A phenylalanine set between two serines on a strand is the landmark of this site. The target is a nuclear transport factor 2 family protein from Reichenbachiella sp., possibly one domain of it, and the binder is a 68-residue minibinder. Every structure and binding effect described here is computed, not measured.

Target: MKTTIYHLALLLVGVACTVEVSTESDSSQLNQTIDEFNKAFEMCDIQTLDRLTTEPYVHSNGNNPAITKKEWMAYLKKRKAQLDGGQLKVTKYALSEKKVTLHDQSAIVTGLIEMAGMLDSLSFSRKIRVSNFWIKENNQWKRAGFHDTRME

Starting binder: MDLNKIYNEKEIYEKMEEFMKENPDLTPEELKKMYLDEESFKELEKKFGKEFALLAKLYVYLNYDFPI

Here is the predicted structure of the unmutated complex.
């Protein structure tokens, strides 16, 4: 396939799609999914969060017993109502020390979260260390588990 | 309770743990149920006052919230 054909469509179809797809790593694909997840959480986009979590999703915070995806979705609905009603405001969010460790079709993601906001008339701050677990299902990364602990 | 103060998570937990020692029927699990049920939460506010109810609401929120 020589120079004359390069100027038509093969470059857009073959080079743009194939080269970008063929050089994209599992790590890059997971990081892109994590960014999508974090945006969805910030906006409380429940439909996206549902899609990006496994059906047997496990969620736990600190010393609390783990909850199911159904229970977690009930929390997300409450959180969305509070955001939409102006009762909840998140005024600071900082992720640092993010580390992604791949294990074939799974990954462990860790990091440090500092956040502040207001719920009703109470201002709050928190600093937590997070660990979460991702698995790849049908070529799509989904979060399978979450745990955090307080730093203060 | 100072409503103009920024509370860190440790301060919130310390205040709530002190209160729950005096009110053993108010477990974290019961507060979680009340948080998700608006009517139950209004009854909590009637019993213990607005300042406690605000603190309890924030306590439960921090036990469910996860930004990443």
């Amino acid at each position: 396939m020589k120079t004359t054909i390069y100027h038509l469509a093969l470059l857009l179809v073959g080079v743009a799609c194939t080269v970008e797809v063929s050089t994209e790593s599992d790590s890059s694909q997971l990081n892109q999914t994590i960014d999508e997840f974090n945006k969805a959480f910030e906006m409380c986009d429940i439909q996206t969060l549902d899609r990006l979590t496994t059906e047997p999703y496990v969620h736990s915070n600190g010393n609390n017993p783990a909850i199911t995806k159904k229970e977690w979705m009930a929390y997300l609905k409450k959180r969305k109502a509070q955001l939409d009603g102006g009762q909840l405001k998140v005024t600071k969010y900082a992720l640092s020390e993010k580390k992604v460790t791949l294990h074939d079709q799974s990954a462990i993601v860790t990091g440090l979260i500092e956040m502040a906001g207001m719920l009703d008339s109470l201002s709050f701050s928190r600093k937590i260390r997070v660990s979460n677990f991702w698995i790849k299902e049908n070529n799509q990364w989904k979060r399978a588990g979450f745990h955090d602990t307080r730093m203060e | 309770m100072d409503l103009n103060k920024i509370y860190n998570e440790k301060e919130i937990y310390e205040k709530m743990e002190e209160f729950m020692k005096e009110n053993p029927d108010l477990t974290p699990e019961e507060l979680k149920k009340m948080y998700l049920d608006e009517e139950s939460f209004k009854e909590l506010e009637k019993k213990f006052g607005k300042e406690f109810a605000l603190l309890a609401k924030l306590y439960v929120y921090l036990n469910y919230d996860f930004p990443i």

The starting binder has no reliably modelled position on the target. It serves as the first running best, and all changes are made to the binder.

## Round 1: helices 2 and 4

E29->R in helix 2 comes with N63->R/Y64->F in helix 4; none of the old residues has a known contact. The set is predicted to be harmless, but adding two positive charges and removing a hydroxyl still gives no dependable pose. It is not kept.

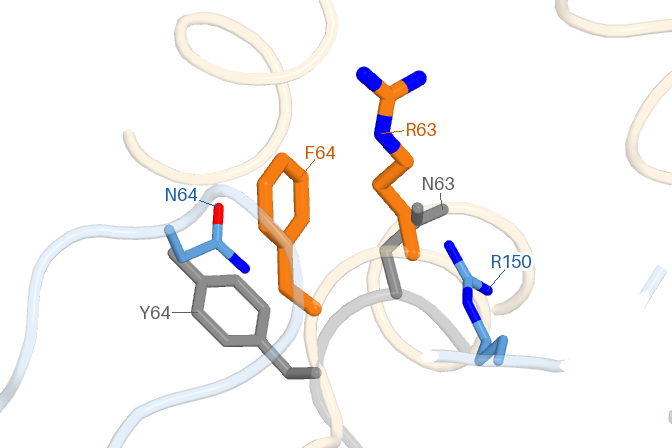
N63->R/Y64->F near target N64 and R150, with the old binder laid onto the new pose, old side chains gray, new ones orange and target residues blue. These views use one predicted model apiece and draw its polar contacts as dashes; the text follows the consensus of the predictions, so the two can differ.

## Round 2: the C-terminus

I68->Q makes the last residue, so far without a defined partner, polar. Predicted affinity is about the same. The glutamine does rest against target Y93 and F146, with a backbone hydrogen bond to R143, but these contacts bring no clear gain and the change is dropped.

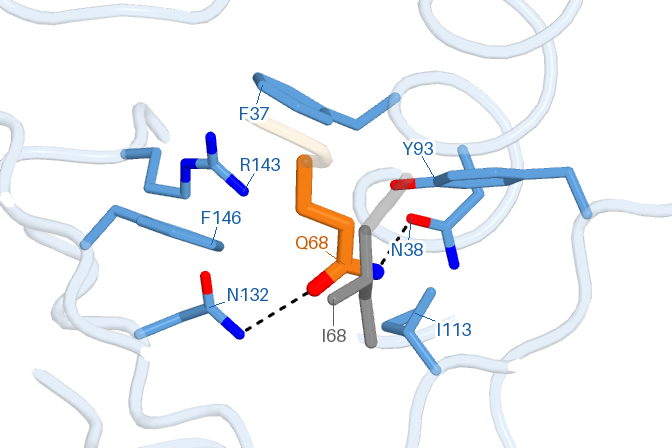
I68->Q among target residues including Y93, R143 and F146.

## Round 3: the N-terminal loop

K5->R exchanges one positive side chain for another at a position with no established contact. Predicted binding does not move. The pose remains uncertain, and K5 stays.

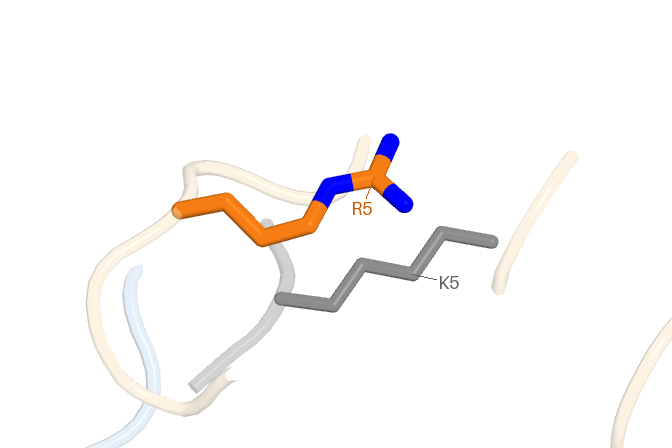
K5->R, with no target residue close enough to draw.

## Round 4: positions 3 and 10

L3->I/K10->V puts branched nonpolar residues into the N-terminal loop and helix 1, where neither original has a known partner. The pair is predicted to make little difference. The binder still fails to settle, so the start remains the running best.

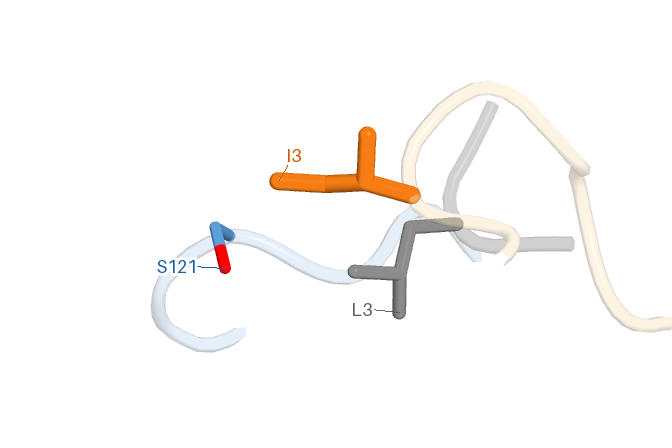
L3->I near target S121, with the old binder laid onto the new pose.

## Round 5: both ends

I6->V/P67->K changes a loop residue near each terminus, neither with assigned contacts. The variant is predicted to bind more tightly and becomes the running best.

V6 lies against target S123 and F124. K67 packs against target N61, I67 and Y75 and makes backbone hydrogen bonds with W72 and Y75. Replacing proline frees the backbone and supplies an amide hydrogen, which may help the tail settle, though either change could be responsible.

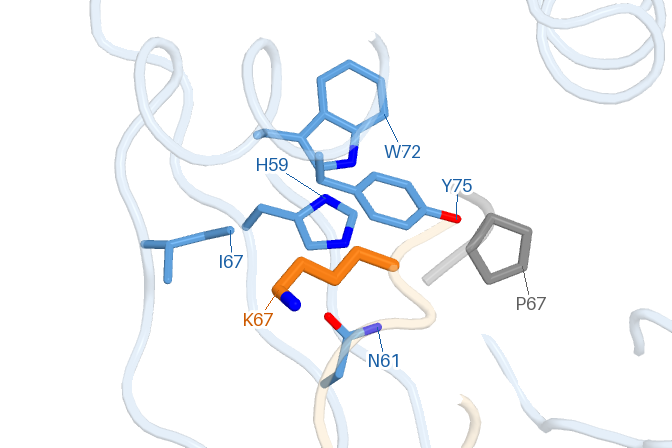
P67->K by target H59, N61, I67, W72 and Y75, with the old binder laid onto the new pose.

## Round 6: positions 3, 36 and 57

The changes are L3->I/L36->E/K57->H. L3 rests on target L122, L36 in helix 2 grazes target K78, and K57 in helix 4 forms a salt bridge with target D120. Predicted affinity holds level, and the set is not adopted.

I3 only brushes target S121, and E36 finds no lasting partner. H57 hydrogen-bonds to target D120 and packs against L119, perhaps compensating for the salt bridge.

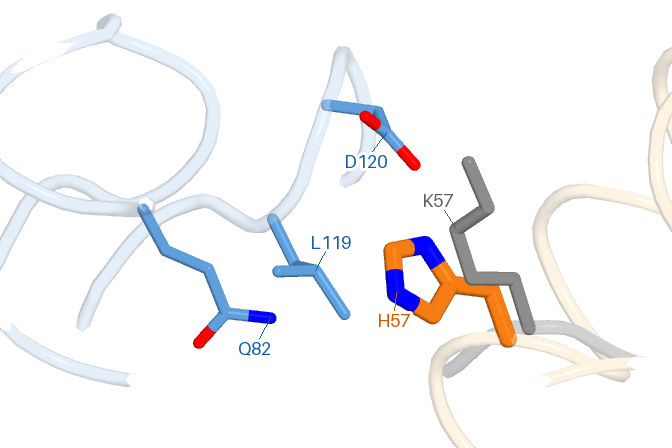
K57->H beside target Q82, L119 and D120.

## Round 7: position 54

L54->Q replaces a helix 4 leucine that leans on target L122. This is predicted to be harmless. Glutamine keeps the contact, suggesting that the position need not be fully nonpolar, but without a gain L54 stays.

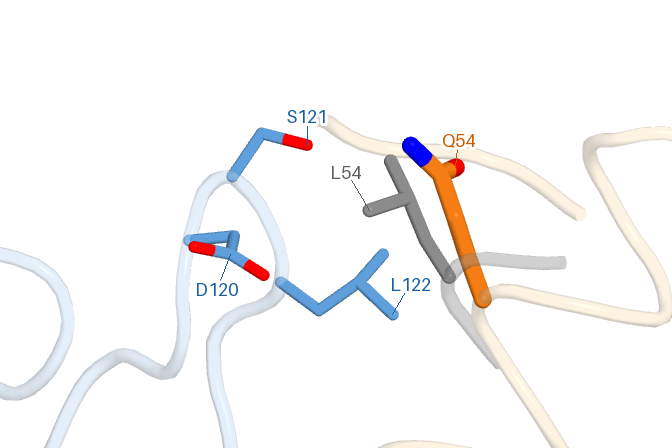
L54->Q near target D120, S121 and L122.

## Round 8: position 62

L62->D alters a helix 4 residue that packs against target F124 and R126, with a backbone hydrogen bond to R126. The design is predicted to bind more weakly and is discarded.

No reliable pose survives. Although a nearby arginine might seem to invite an acid, this position probably needs nonpolar surface to cover the phenyl ring and the arginine's stem.

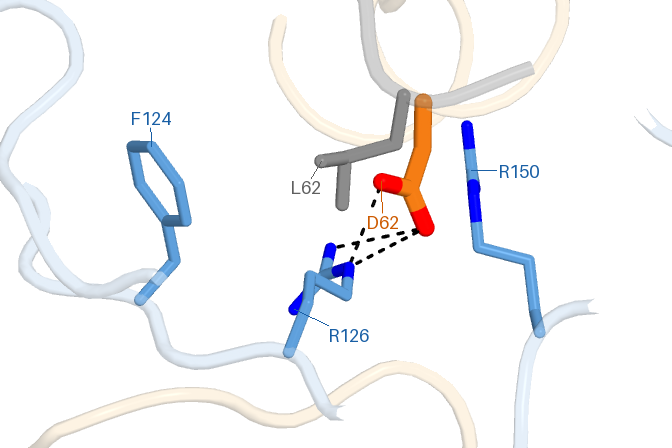
L62->D facing target F124, R126 and R150.

## Round 9: position 68

I68->L reshapes a side chain that now sits among target F41, Y93, I113, I128 and F146, with a backbone hydrogen bond to R143. Predicted affinity is essentially unchanged, so I68 remains. Leucine keeps all these contacts and adds a backbone hydrogen bond with target H59; the pocket seems to accept either shape.

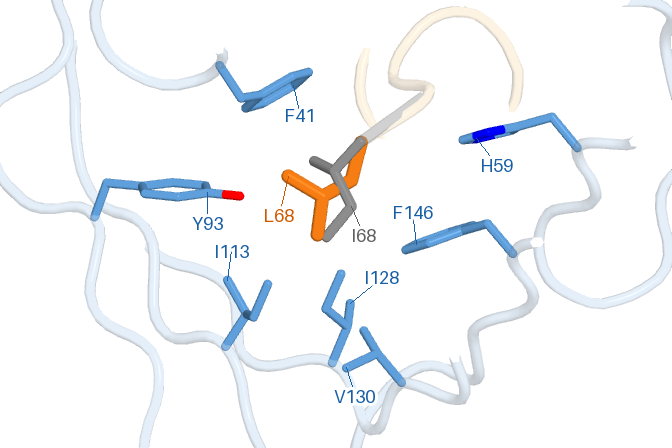
I68->L among target residues including F41, H59, Y93, I113 and F146.

## Round 10: along helix 4

K57->R/L58->I/L62->Q changes three contacting residues. K57 pairs with target D120, L58 covers target L119, L122 and F124, and L62 meets target F124 and R126. The combination is predicted to be harmful and is dropped.

The binder again loses its defined placement. A polar residue at 62 is a plausible cause, given round 8, but the other two changes may contribute.

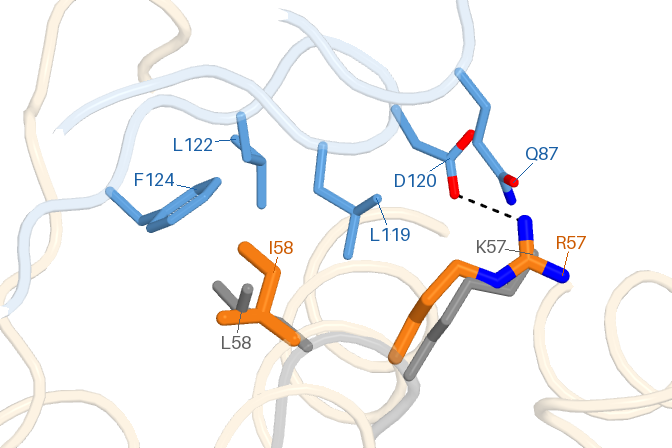
K57->R/L58->I near target Q87, L119, D120, L122 and F124.

## Round 11: the last residue

I68->Q is tried in the present background, where isoleucine occupies the pocket lined by target F41, Y93, I113, I128 and F146. Predicted affinity is higher, making this the running best.

Glutamine retains most of the packing and the backbone bond to target R143, while adding hydrogen bonds to Y93 and D148. Its amide likely satisfies polar groups that isoleucine and leucine cannot. The contrast with round 2 suggests that the benefit depends on the round 5 changes seating the binder first.

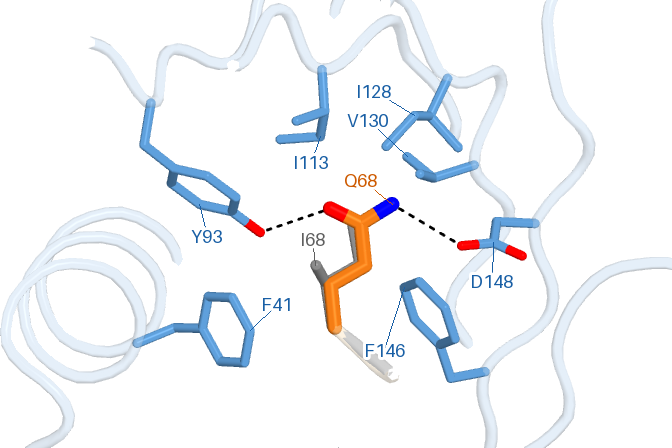
I68->Q among target residues including F41, Y93, F146 and D148.

## Round 12: positions 3, 8 and 63

L3->V/N8->T/N63->K changes three residues that only skim the target: L3 at S121 and L122, N8 at S125, and N63 at N64 and R150. The set is predicted to be helpful and is carried forward.

V3 has no steady partner, while T8 and K63 remain marginal. Binder L54 regains a contact with target L122, and Q68 adds packing on target Y93 but loses its bond to D148. These shifts do not clearly explain the gain.

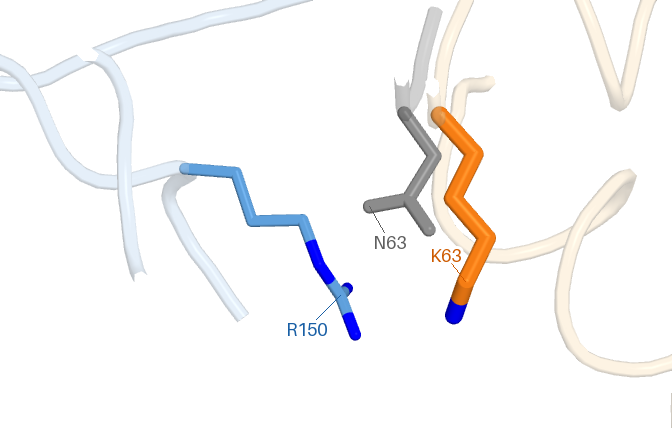
N63->K near target R150.

## Round 13: two tyrosines

Y7->F/Y13->L changes a loop residue whose backbone pairs with that of target S123 and S125, and a helix 1 residue resting on target R150. Predicted binding stays much the same, and the tyrosines are retained. All those contacts persist, as expected if position 7 works mainly through its backbone and 13 needs only some nonpolar bulk.

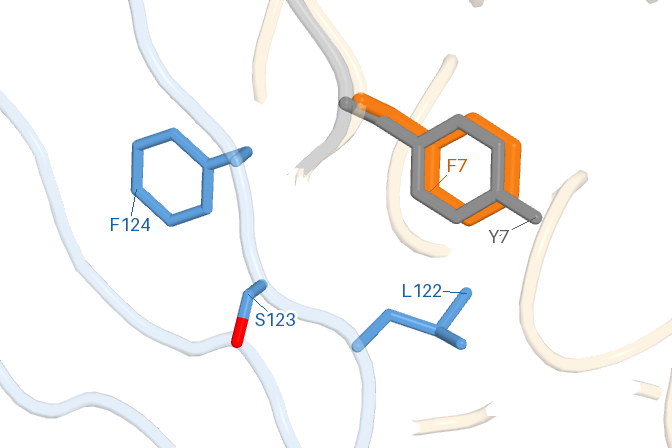
Y7->F beside target L122, S123 and F124.

## Round 14: positions 58 and 65

L58->V/D65->E shortens the helix 4 residue covering target L119, L122 and F124 and lengthens the one salt-bridged to target K78. This design is predicted to bind more tightly and takes over as the running best.

Both positions keep their partners. Binder K63 gains a backbone hydrogen bond with target N64, and Q68 recovers its bond to target D148. The helix may sit a little better, but neither change can be credited alone.

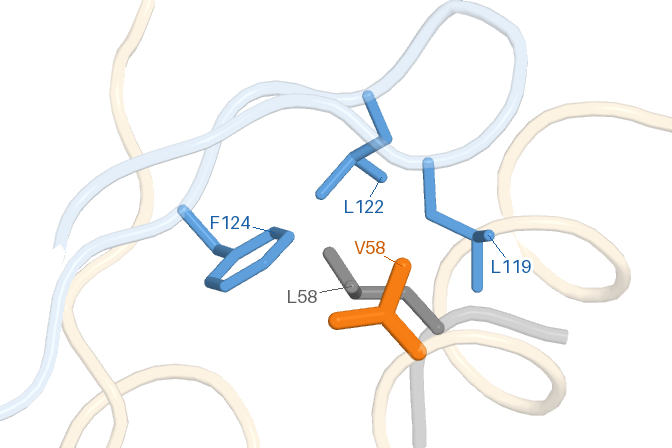
L58->V against target L119, L122 and F124.

## Round 15: positions 5, 9 and 55

The changes are K5->S/E9->Q/L55->I. K5 brushes target S123, and L55 in helix 4 touches target L122. E9 in helix 1 pairs its backbone with target S125, packs against R126 and R150, and salt-bridges R126. Predicted affinity is lower, so the set is rejected.

S5 and I55 keep the old contacts. Q9 holds the backbone pairing but trades the salt bridge for a hydrogen bond and shifts from target R150 to M151. Binder Y13 also leaves target R150, and L62 loses its packing on R126. Removing the negative charge beside two arginines is the likeliest cause, though it is not tested alone.

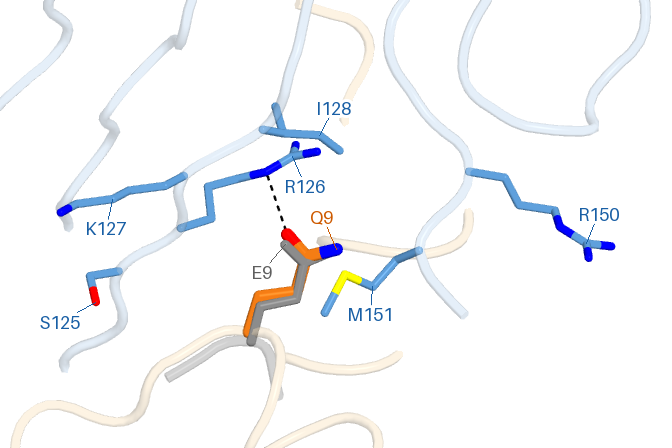
E9->Q near target residues including S125, R126, R150 and M151.

## Round 16: methionine at 62

L62->M replaces the leucine lying on target F124 and R126. The change is predicted to be helpful and is kept.

Methionine preserves both contacts and the backbone bond to target R126. Elsewhere, binder K57 reaches target L119 and K67 reaches target H59, while Q68 leaves target I128. Unlike aspartate, methionine stays nonpolar, and its flexibility may let it fit more closely than leucine.

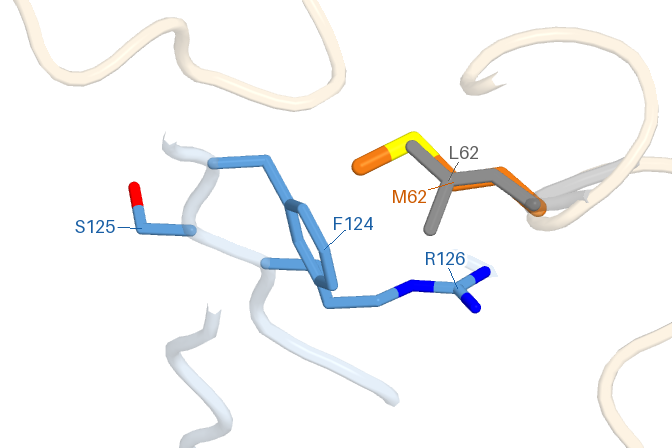
L62->M against target F124, S125 and R126.

## The resulting design

The best design overall carries L3->V/I6->V/N8->T/L58->V/L62->M/N63->K/D65->E/P67->K/I68->Q. It has a confidently modelled interface and is predicted to bind far more tightly than the start.

Final binder: MDVNKVYTEKEIYEKMEEFMKENPDLTPEELKKMYLDEESFKELEKKFGKEFALLAKVYVYMKYEFKQ

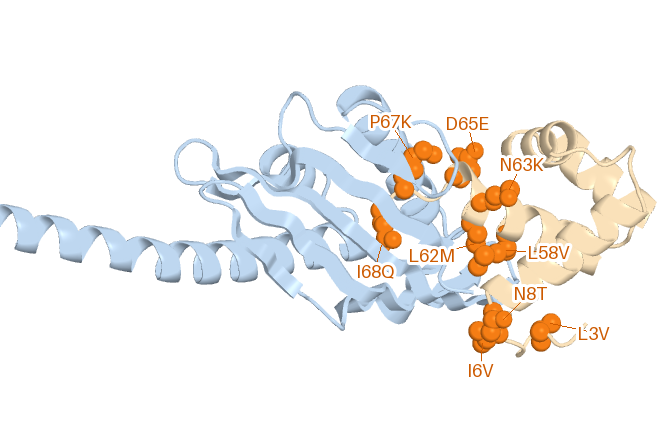
The final complex, with the target pale blue, the binder pale orange and side chains that differ from the start as orange spheres.

## What this target wants

The predictions favor nonpolar cover over target L119, L122 and F124, supplied mainly by binder V58, Y61 and M62. Binder positions 7 and 9 pair backbones with target S123 and S125. Around this core, the favored design matches charges: binder E9 with target R126, K57 with D120, and E65 with K78.

At the tail, the models favor binder F66 against target F41 and M115, and lysine rather than proline at 67, a change tested only alongside V6. At 68 they prefer glutamine, which both packs in the aromatic pocket and hydrogen-bonds to target Y93 and D148.

Positions 7, 13 and 54 appear to tolerate some side-chain variation. The predictions argue against aspartate at 62 and, less certainly, against glutamine there or losing the acid at 9.